# Mutating a nanobody against TraF

The target was conjugal transfer protein TraF from the Asgard group.

Target sequence: MLEWISQDIFPNFIRMNENVIAYFYSPQCGACKFQTPVLEQITSIFGNKIHIGQIDVMTNNRLAMEYGITATPTLMFFKKGKKVRFKFKGNRVDRLLGAQDFNRLRGVVNFLINMKII

Starting nanobody, numbered sequentially along the chain: DVQLVESGGGLVQPGGSLRLSCAYSGSISNIFAMDWYRQAPGKERELVAGILWLGGGYADSTNYADSVKGRFTISRDSAKNTVYLQMNSLKPEDTAVYYCNAGSLEDLEVYNYWGQGTQVTVSS

Backbone model:
Amino acid sequence: MLEWISQDIFPNFIRMNENVIAYFYSPQCGACKFQTPVLEQITSIFGNKIHIGQIDVMTNNRLAMEYGITATPTLMFFKKGKKVRFKFKGNRVDRLLGAQDFNRLRGVVNFLINMKII
Amino acid sequence: DVQLVESGGGLVQPGGSLRLSCAYSGSISNIFAMDWYRQAPGKERELVAGILWLGGGYADSTNYADSVKGRFTISRDSAKNTVYLQMNSLKPEDTAVYYCNAGSLEDLEVYNYWGQGTQVTVSS
């Protein structure tokens, strides 16, 4: 289930939950109209093993600036309170830019859940 | 690369049962899901059942098309590297070629691997 997360709550949200997606969104974002339903499907499949926080960048600009959010939707991933980096097209990235389809997210979340930190 | 081999199809009377098997091999460490699809003549290939591999001692997550809920069961045996589709209370509408699919994730790209398919025919 997607949770609306303010910038003040965000640090506790990522610390208290083992597997987190930070979903940076805006009301004016056309691609977010497609991304949101896909993320709802992800929560339905994975249950309490994944927590998705939806952050409106228009009303949480401090957090968006802190994480360098320049486009929406942007997905960032956290495991046990730590930002996660993925290999993507030969590079290490810490975010997914633009709308992501269900099958990709199903795979990425499965990988996040099974990832070991340190 | 992942290799998939389906088996267990055949001809069965309405109300009967079949168990399909999908043996998987190769580069299996990146597989995150196994799905069964079917395609009837003149129709699009459709998802029948899926099983999500959570690993690490977590229970697998399964999902089904509405048309098969309560009649079909997807399961796996990791010791045998095999996914099963138990099909009960079969109807003529279940007649199709059934395909096994493996979803694999590498570098945030999803690769889909397909078997050759197995024919299921439900007829009097």

All structures and effects described here came from computed predictions, and none was measured.

## Around the CDR1, CDR2 and CDR3 loops

The first step, Tyr58Asp in CDR2, appeared to strongly disfavor predicted binding. The tyrosine had rested against the target's Lys49 and Ile113, and with aspartate the binder had no reliable pose. An acid might seem a natural partner for lysine, but the ring's broad surface probably mattered more.

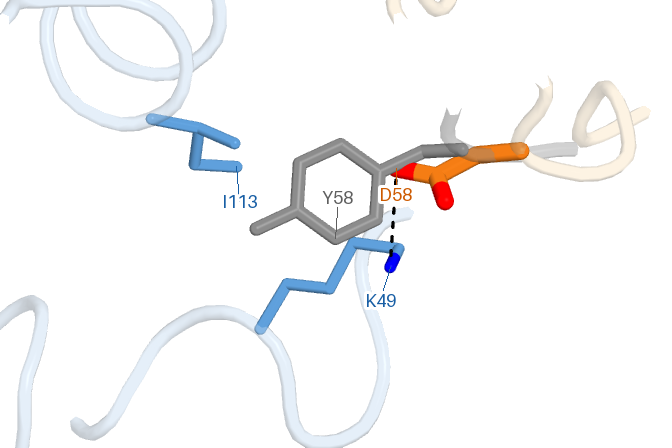
Tyr58Asp beside target Lys49 and Ile113, with the old side chain in gray, the new one in orange and target residues in blue. Dashes in these pictures mark polar contacts in a single prediction; the text goes by what most predictions agree on, which may be fewer bonds.

Following Leu108Phe in CDR3, the target was predicted to be bound less well than by the starting design. Leucine had packed against target Phe86 and Phe88 while its backbone hydrogen-bonded to Arg104. The variant's placement was uncertain, perhaps because a rigid ring fitted poorly there.

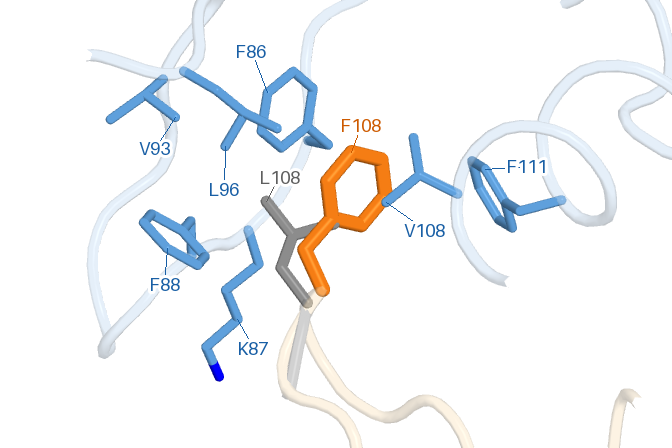
Leu108Phe among target residues including Phe86, Phe88 and Val108.

Asp35Leu, at the end of CDR1, was predicted to make a far poorer binder. Aspartate had formed a salt bridge with target Arg106, which leucine cannot do, and no convincing pose remained. The arginine likely needed its countercharge.

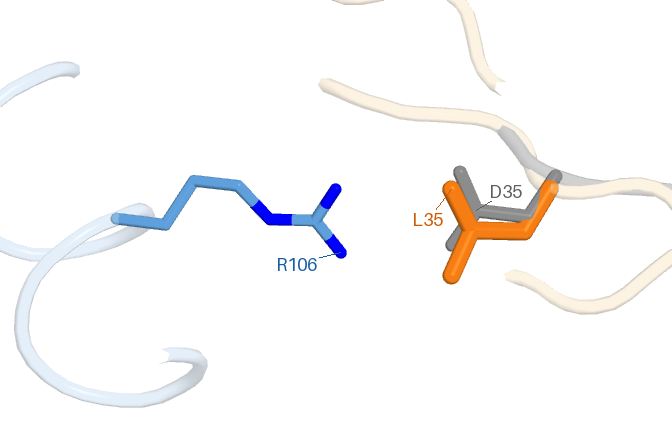
Asp35Leu, laid onto the earlier design's pose, with target Arg106.

With Phe32Thr, also in CDR1, predicted binding fell sharply. The ring had covered target Arg106, Gly107 and Asn110, whereas the threonine variant could not be placed with confidence. A glycine leaves room on a helix surface, and threonine was probably too small to fill it.

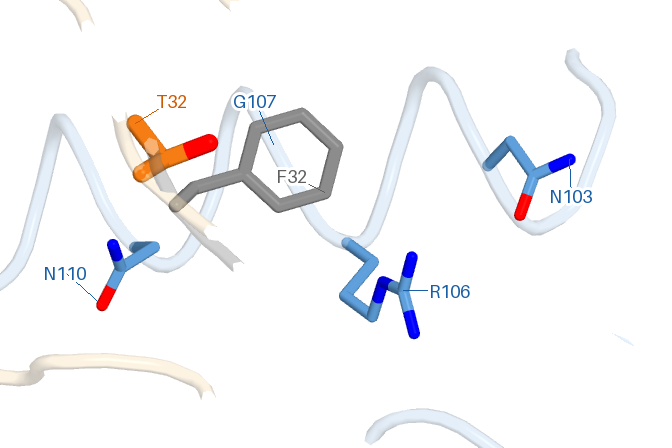
Phe32Thr near target Asn103, Arg106, Gly107 and Asn110.

## The helix from Arg106 to Asn114 and its neighbors

Adding Gly55Arg to CDR2 improved the modelled grip, and it was carried forward. Glycine had only grazed target Asn114, but arginine packed against it and made a backbone hydrogen bond to it. The binder's Phe32 and Trp53 gained backbone bonds to Asn110 and Asn114 respectively, and its Asp107 reached Phe88, although Leu54 lost touch with Phe46. Replacing a flexible glycine may have steadied the loop.

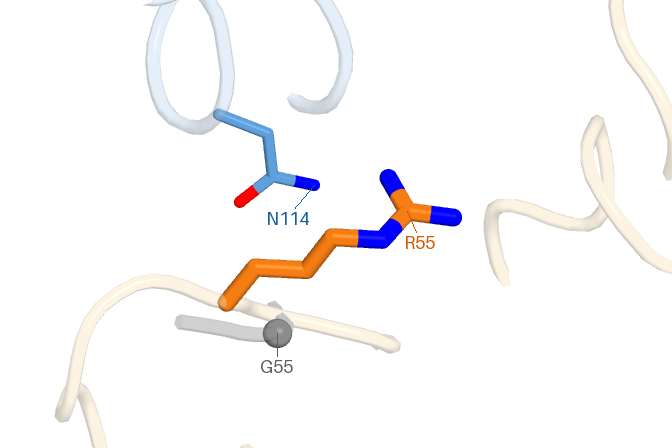
Gly55Arg beside target Asn114.

Taken on its own, Leu54Ile next door appeared to disfavor predicted binding relative to this new best design. Isoleucine kept leucine's contact with target Lys49 and added Phe46, but the backbone bond from binder Phe32 to Asn110 disappeared. Branching close to the backbone may have shifted how the loops sat.

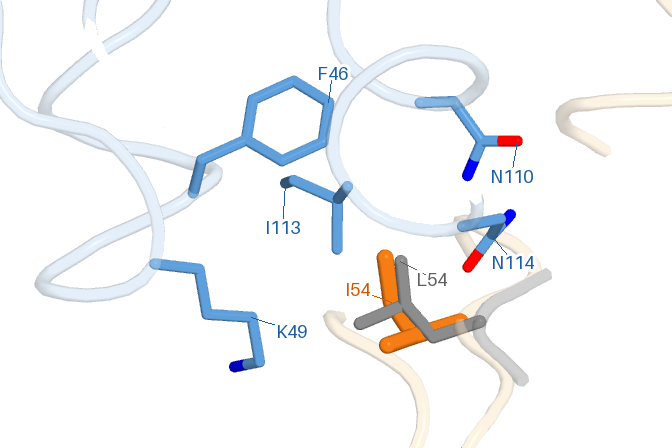
Leu54Ile among target Phe46, Lys49, Asn110, Ile113 and Asn114.

After Ala33Gly in CDR1, the target was expected to be bound much more weakly. Alanine had hardly brushed target Arg106, yet the glycine variant had no dependable pose. So slight a contact does not explain the loss, and extra backbone flexibility is one possibility.

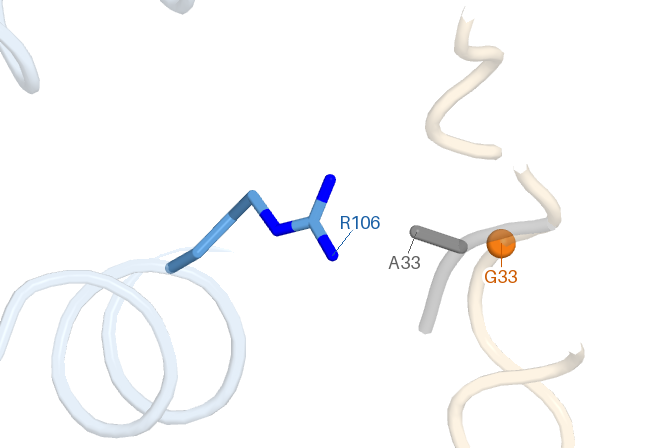
Ala33Gly, laid onto the earlier design's pose, with target Arg106.

Against the best design so far, Leu52His in CDR2 was predicted to give a far better binder, and it joined Gly55Arg. Histidine preserved leucine's packing on target Ile45, Phe46 and Arg106 and added a hydrogen bond to Arg106. Binder Leu54 now touched Phe46 and Ile113, and Tyr58 bonded to Asn19. A ring that can both pack and hydrogen-bond seemed well suited to a spot where hydrophobic side chains meet a charged one.

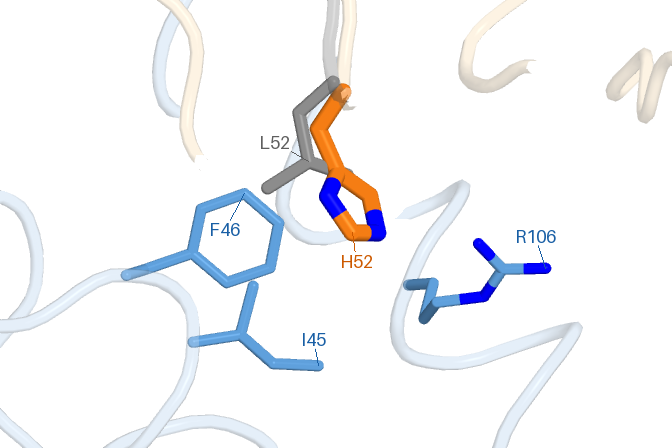
Leu52His with target Ile45, Phe46 and Arg106.

Predicted binding went up with the adjacent Trp53Phe, which was also kept. Both residues hydrogen-bonded to target Asn110 and Asn114 through their backbone, so the contacts do not account for the gain. The smaller ring may simply have been easier to accommodate.

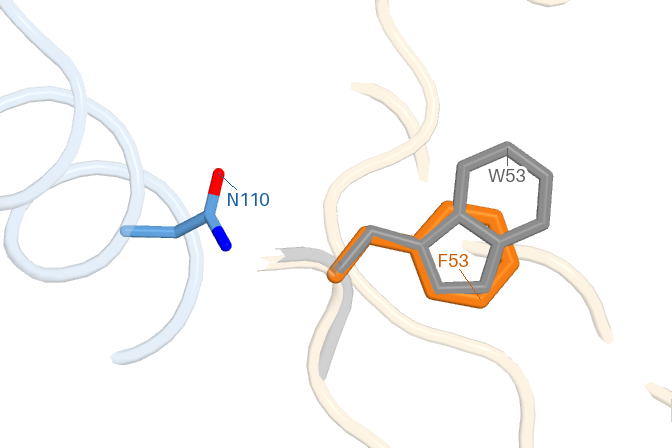
Trp53Phe beside target Asn110.

## The Phe86 and Phe88 patch

Grafting Leu108Pro onto the best design so far greatly loosened its predicted grip. In place of leucine's packing on target Phe86 and Phe88 and its backbone bond to Arg104, there was no trustworthy pose. Proline restricts the backbone and lacks an amide hydrogen, so it may have distorted CDR3.

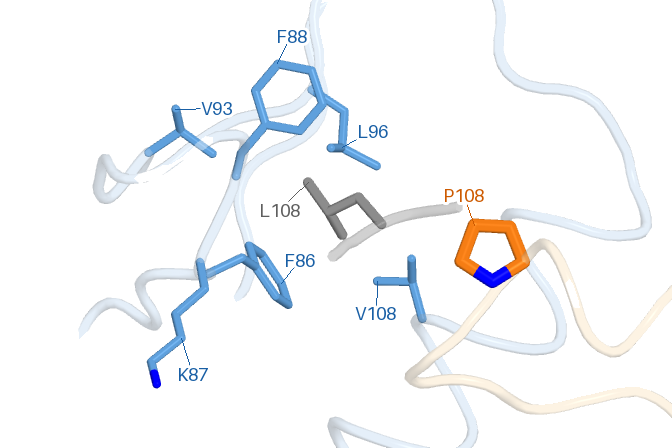
Leu108Pro, laid onto the earlier design's pose, near target Phe86, Phe88 and Val108.

Leu108Thr, at the same position, appeared unfavorable for predicted binding. Threonine retained target Phe86 and the backbone bond to Arg104, even adding another bond to that arginine, but it did not reach Phe88. Binder Asp107 also left Phe88 and the backbone of Lys89 for Lys87. Together with the phenylalanine and proline results, this suggested that leucine's particular shape suited the patch.

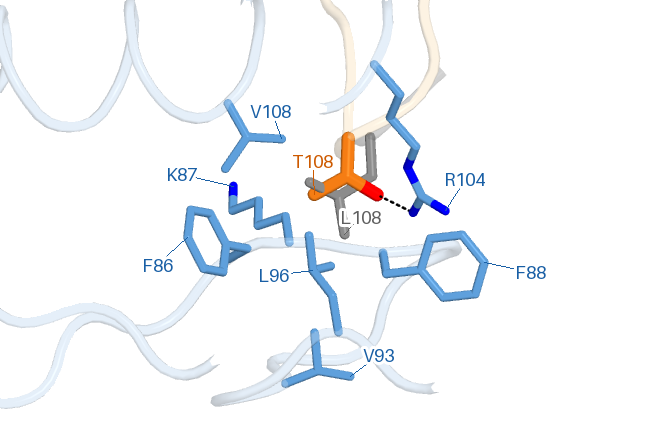
Leu108Thr with target residues including Phe86, Phe88 and Arg104.

## Asn114 and Arg106

Following Arg55Tyr, the target was predicted to be bound about as well as before, and arginine stayed. Tyrosine made the same backbone bond to target Asn114 and likewise packed against it. The positive charge was apparently dispensable.

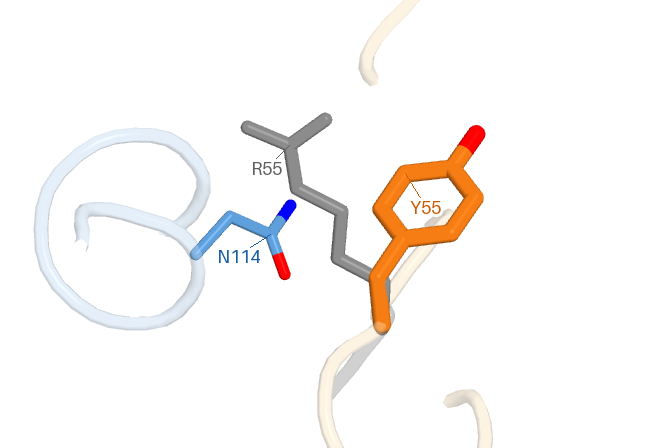
Arg55Tyr beside target Asn114.

Ala33Glu was predicted to leave a much poorer binder. Glutamate turned alanine's faint contact with target Arg106 into a salt bridge, but binder His52 lost its own bond to that arginine. Leu54 also lost Phe46, and Tyr58 its bond to Asn19. The longer side chain probably crowded a site already served by Asp35 and His52, while glycine had perhaps offered too little support.

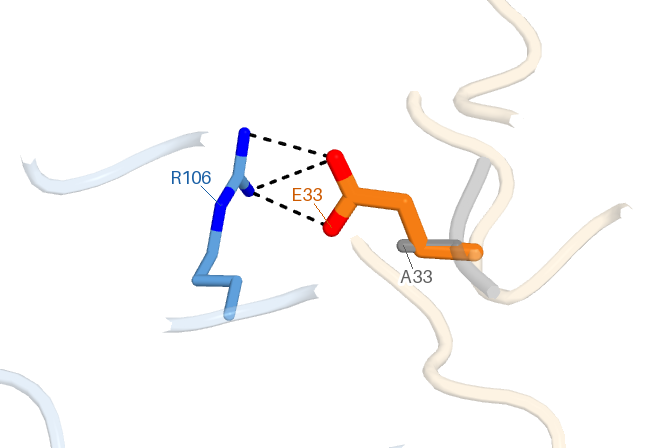
Ala33Glu with target Arg106.

With the reversion Arg55Gly, computed binding dropped steeply. Arginine's packing and backbone bond to target Asn114 dwindled to a glancing touch. Binder Gly56 picked up a backbone bond to Asn114, but Phe53 lost its own, Phe32 lost its bond to Asn110, and His52 came away from Phe46. Since tyrosine had been tolerated, having a substantial side chain here seemed to be what counted.

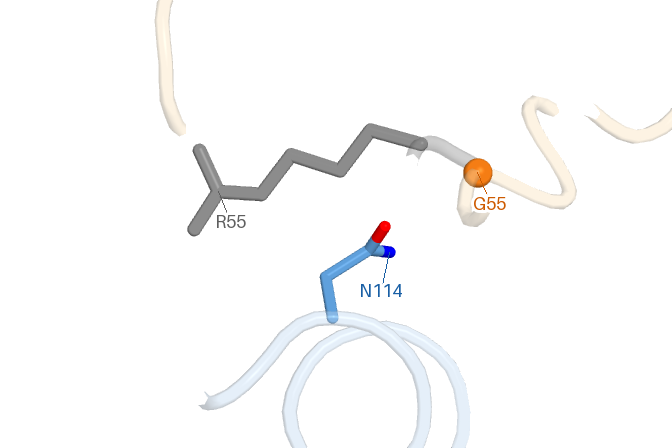
Arg55Gly beside target Asn114.

## Gly107, Val108 and Asn110

Introducing Leu105Thr into CDR3 weakened the modelled grip. Leucine had lain over target Gly107 and Val108, whereas threonine made no lasting contact. Binder Leu108 took up contact with Val108, and Asp107 traded Phe88 and its bond to the Lys89 backbone for Lys87. Threonine was likely too short and polar for this nonpolar stretch.

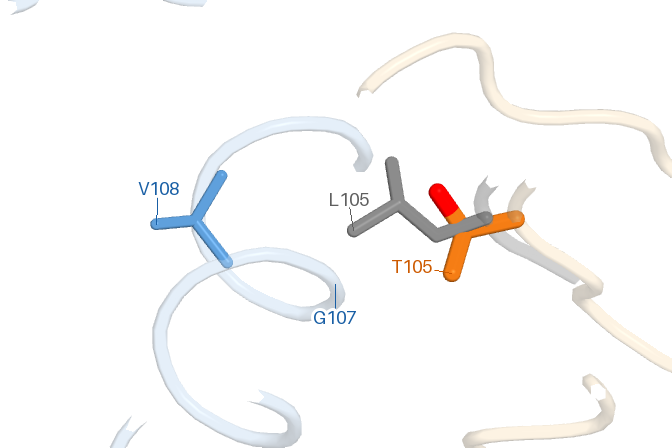
Leu105Thr near target Gly107 and Val108.

On its own, Phe53Asp appeared to work against predicted binding. The backbone bonds to target Asn110 and Asn114 survived, and binder Leu108 even gained a contact with Leu96, so the contacts leave the decline unexplained. Phenylalanine, which had also beaten tryptophan, may have been the best size for supporting the loop.

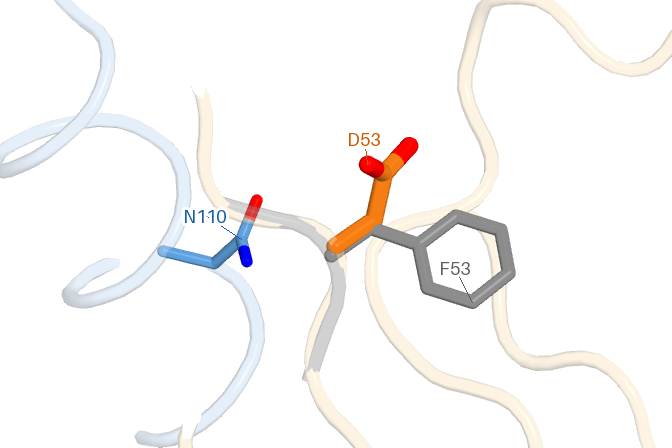
Phe53Asp beside target Asn110.

After Phe32Ser, the target was expected to be held less well. Serine kept the packing and backbone bond at target Asn110 but gave up Arg106 and Gly107. Binder Asp107 again slipped from Phe88 and Lys89 to Lys87, while Leu108 gained Leu96. As with threonine earlier, a small polar side chain seemed unable to stand in for the ring.

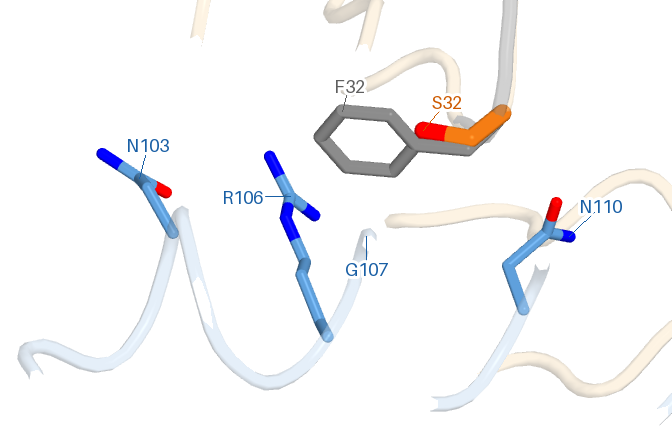
Phe32Ser near target Asn103, Arg106, Gly107 and Asn110.

Compared with the best design so far, Leu105His was predicted to be a far poorer binder. Histidine still touched target Gly107 but lost Val108. Binder Asp107 made the same shift to Lys87, and this time Leu108 lost Phe88 as well. Both polar replacements for Leu105 thus disturbed neighboring contacts, suggesting that this leucine helped seat CDR3.

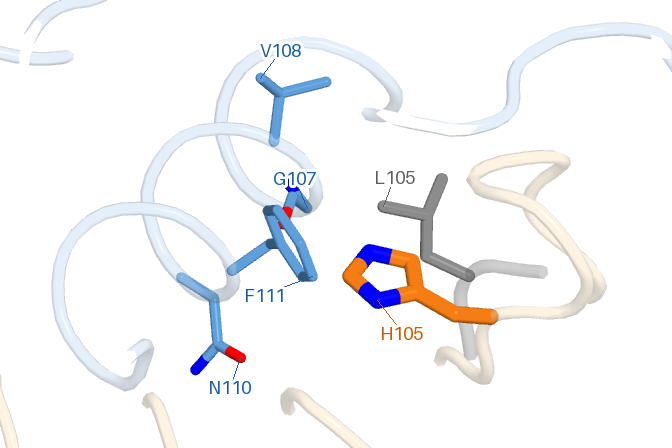
Leu105His among target Gly107, Val108, Asn110 and Phe111.

## What TraF wants from a binder

The best design overall carried Leu52His/Trp53Phe/Gly55Arg. It had a confidently modelled interface and was predicted to bind far better than the starting nanobody.

Final sequence: DVQLVESGGGLVQPGGSLRLSCAYSGSISNIFAMDWYRQAPGKERELVAGIHFLRGGYADSTNYADSVKGRFTISRDSAKNTVYLQMNSLKPEDTAVYYCNAGSLEDLEVYNYWGQGTQVTVSS

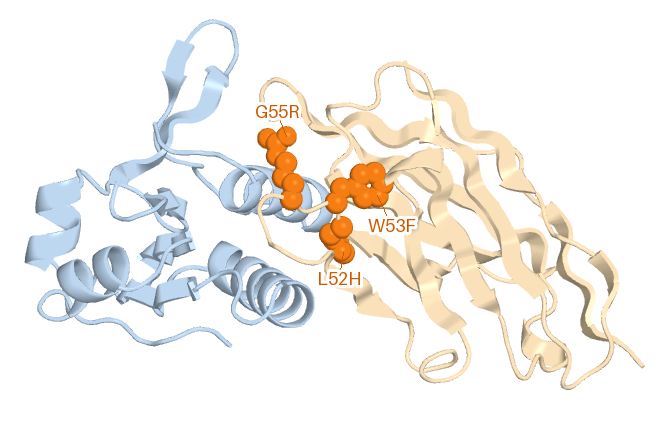
The whole final complex, with the target in pale blue, the binder in pale orange and the side chains at Leu52His/Trp53Phe/Gly55Arg as orange spheres.

The predictions favored surrounding target Arg106 with three complementary binder residues: an acid at 35, a histidine at 52 that also packs on Ile45 and Phe46, and a phenylalanine at 32 that extends over Gly107 and Asn110. Position 33 did best as alanine.

In CDR2, they favored backbone hydrogen bonds to target Asn110 and Asn114, with phenylalanine at 53 and a sizeable residue such as arginine or tyrosine at 55. Leucine at 54 and tyrosine at 58 were preferred against target Lys49 and Ile113. In CDR3, they favored leucine at 105 over target Gly107 and Val108, and leucine at 108 against Phe86 and Phe88. Binder Glu109 formed a salt bridge with Arg104 but was never varied.

The predictions argued against glycine at 33 or 55, small polar residues at 32, polar ones at 105, and phenylalanine, proline or threonine at 108. They also disfavored new acids at 33, 53 and 58, despite the target's nearby arginine and lysine. An added salt bridge or hydrogen bond did not pay when the surrounding contacts were lost along the way.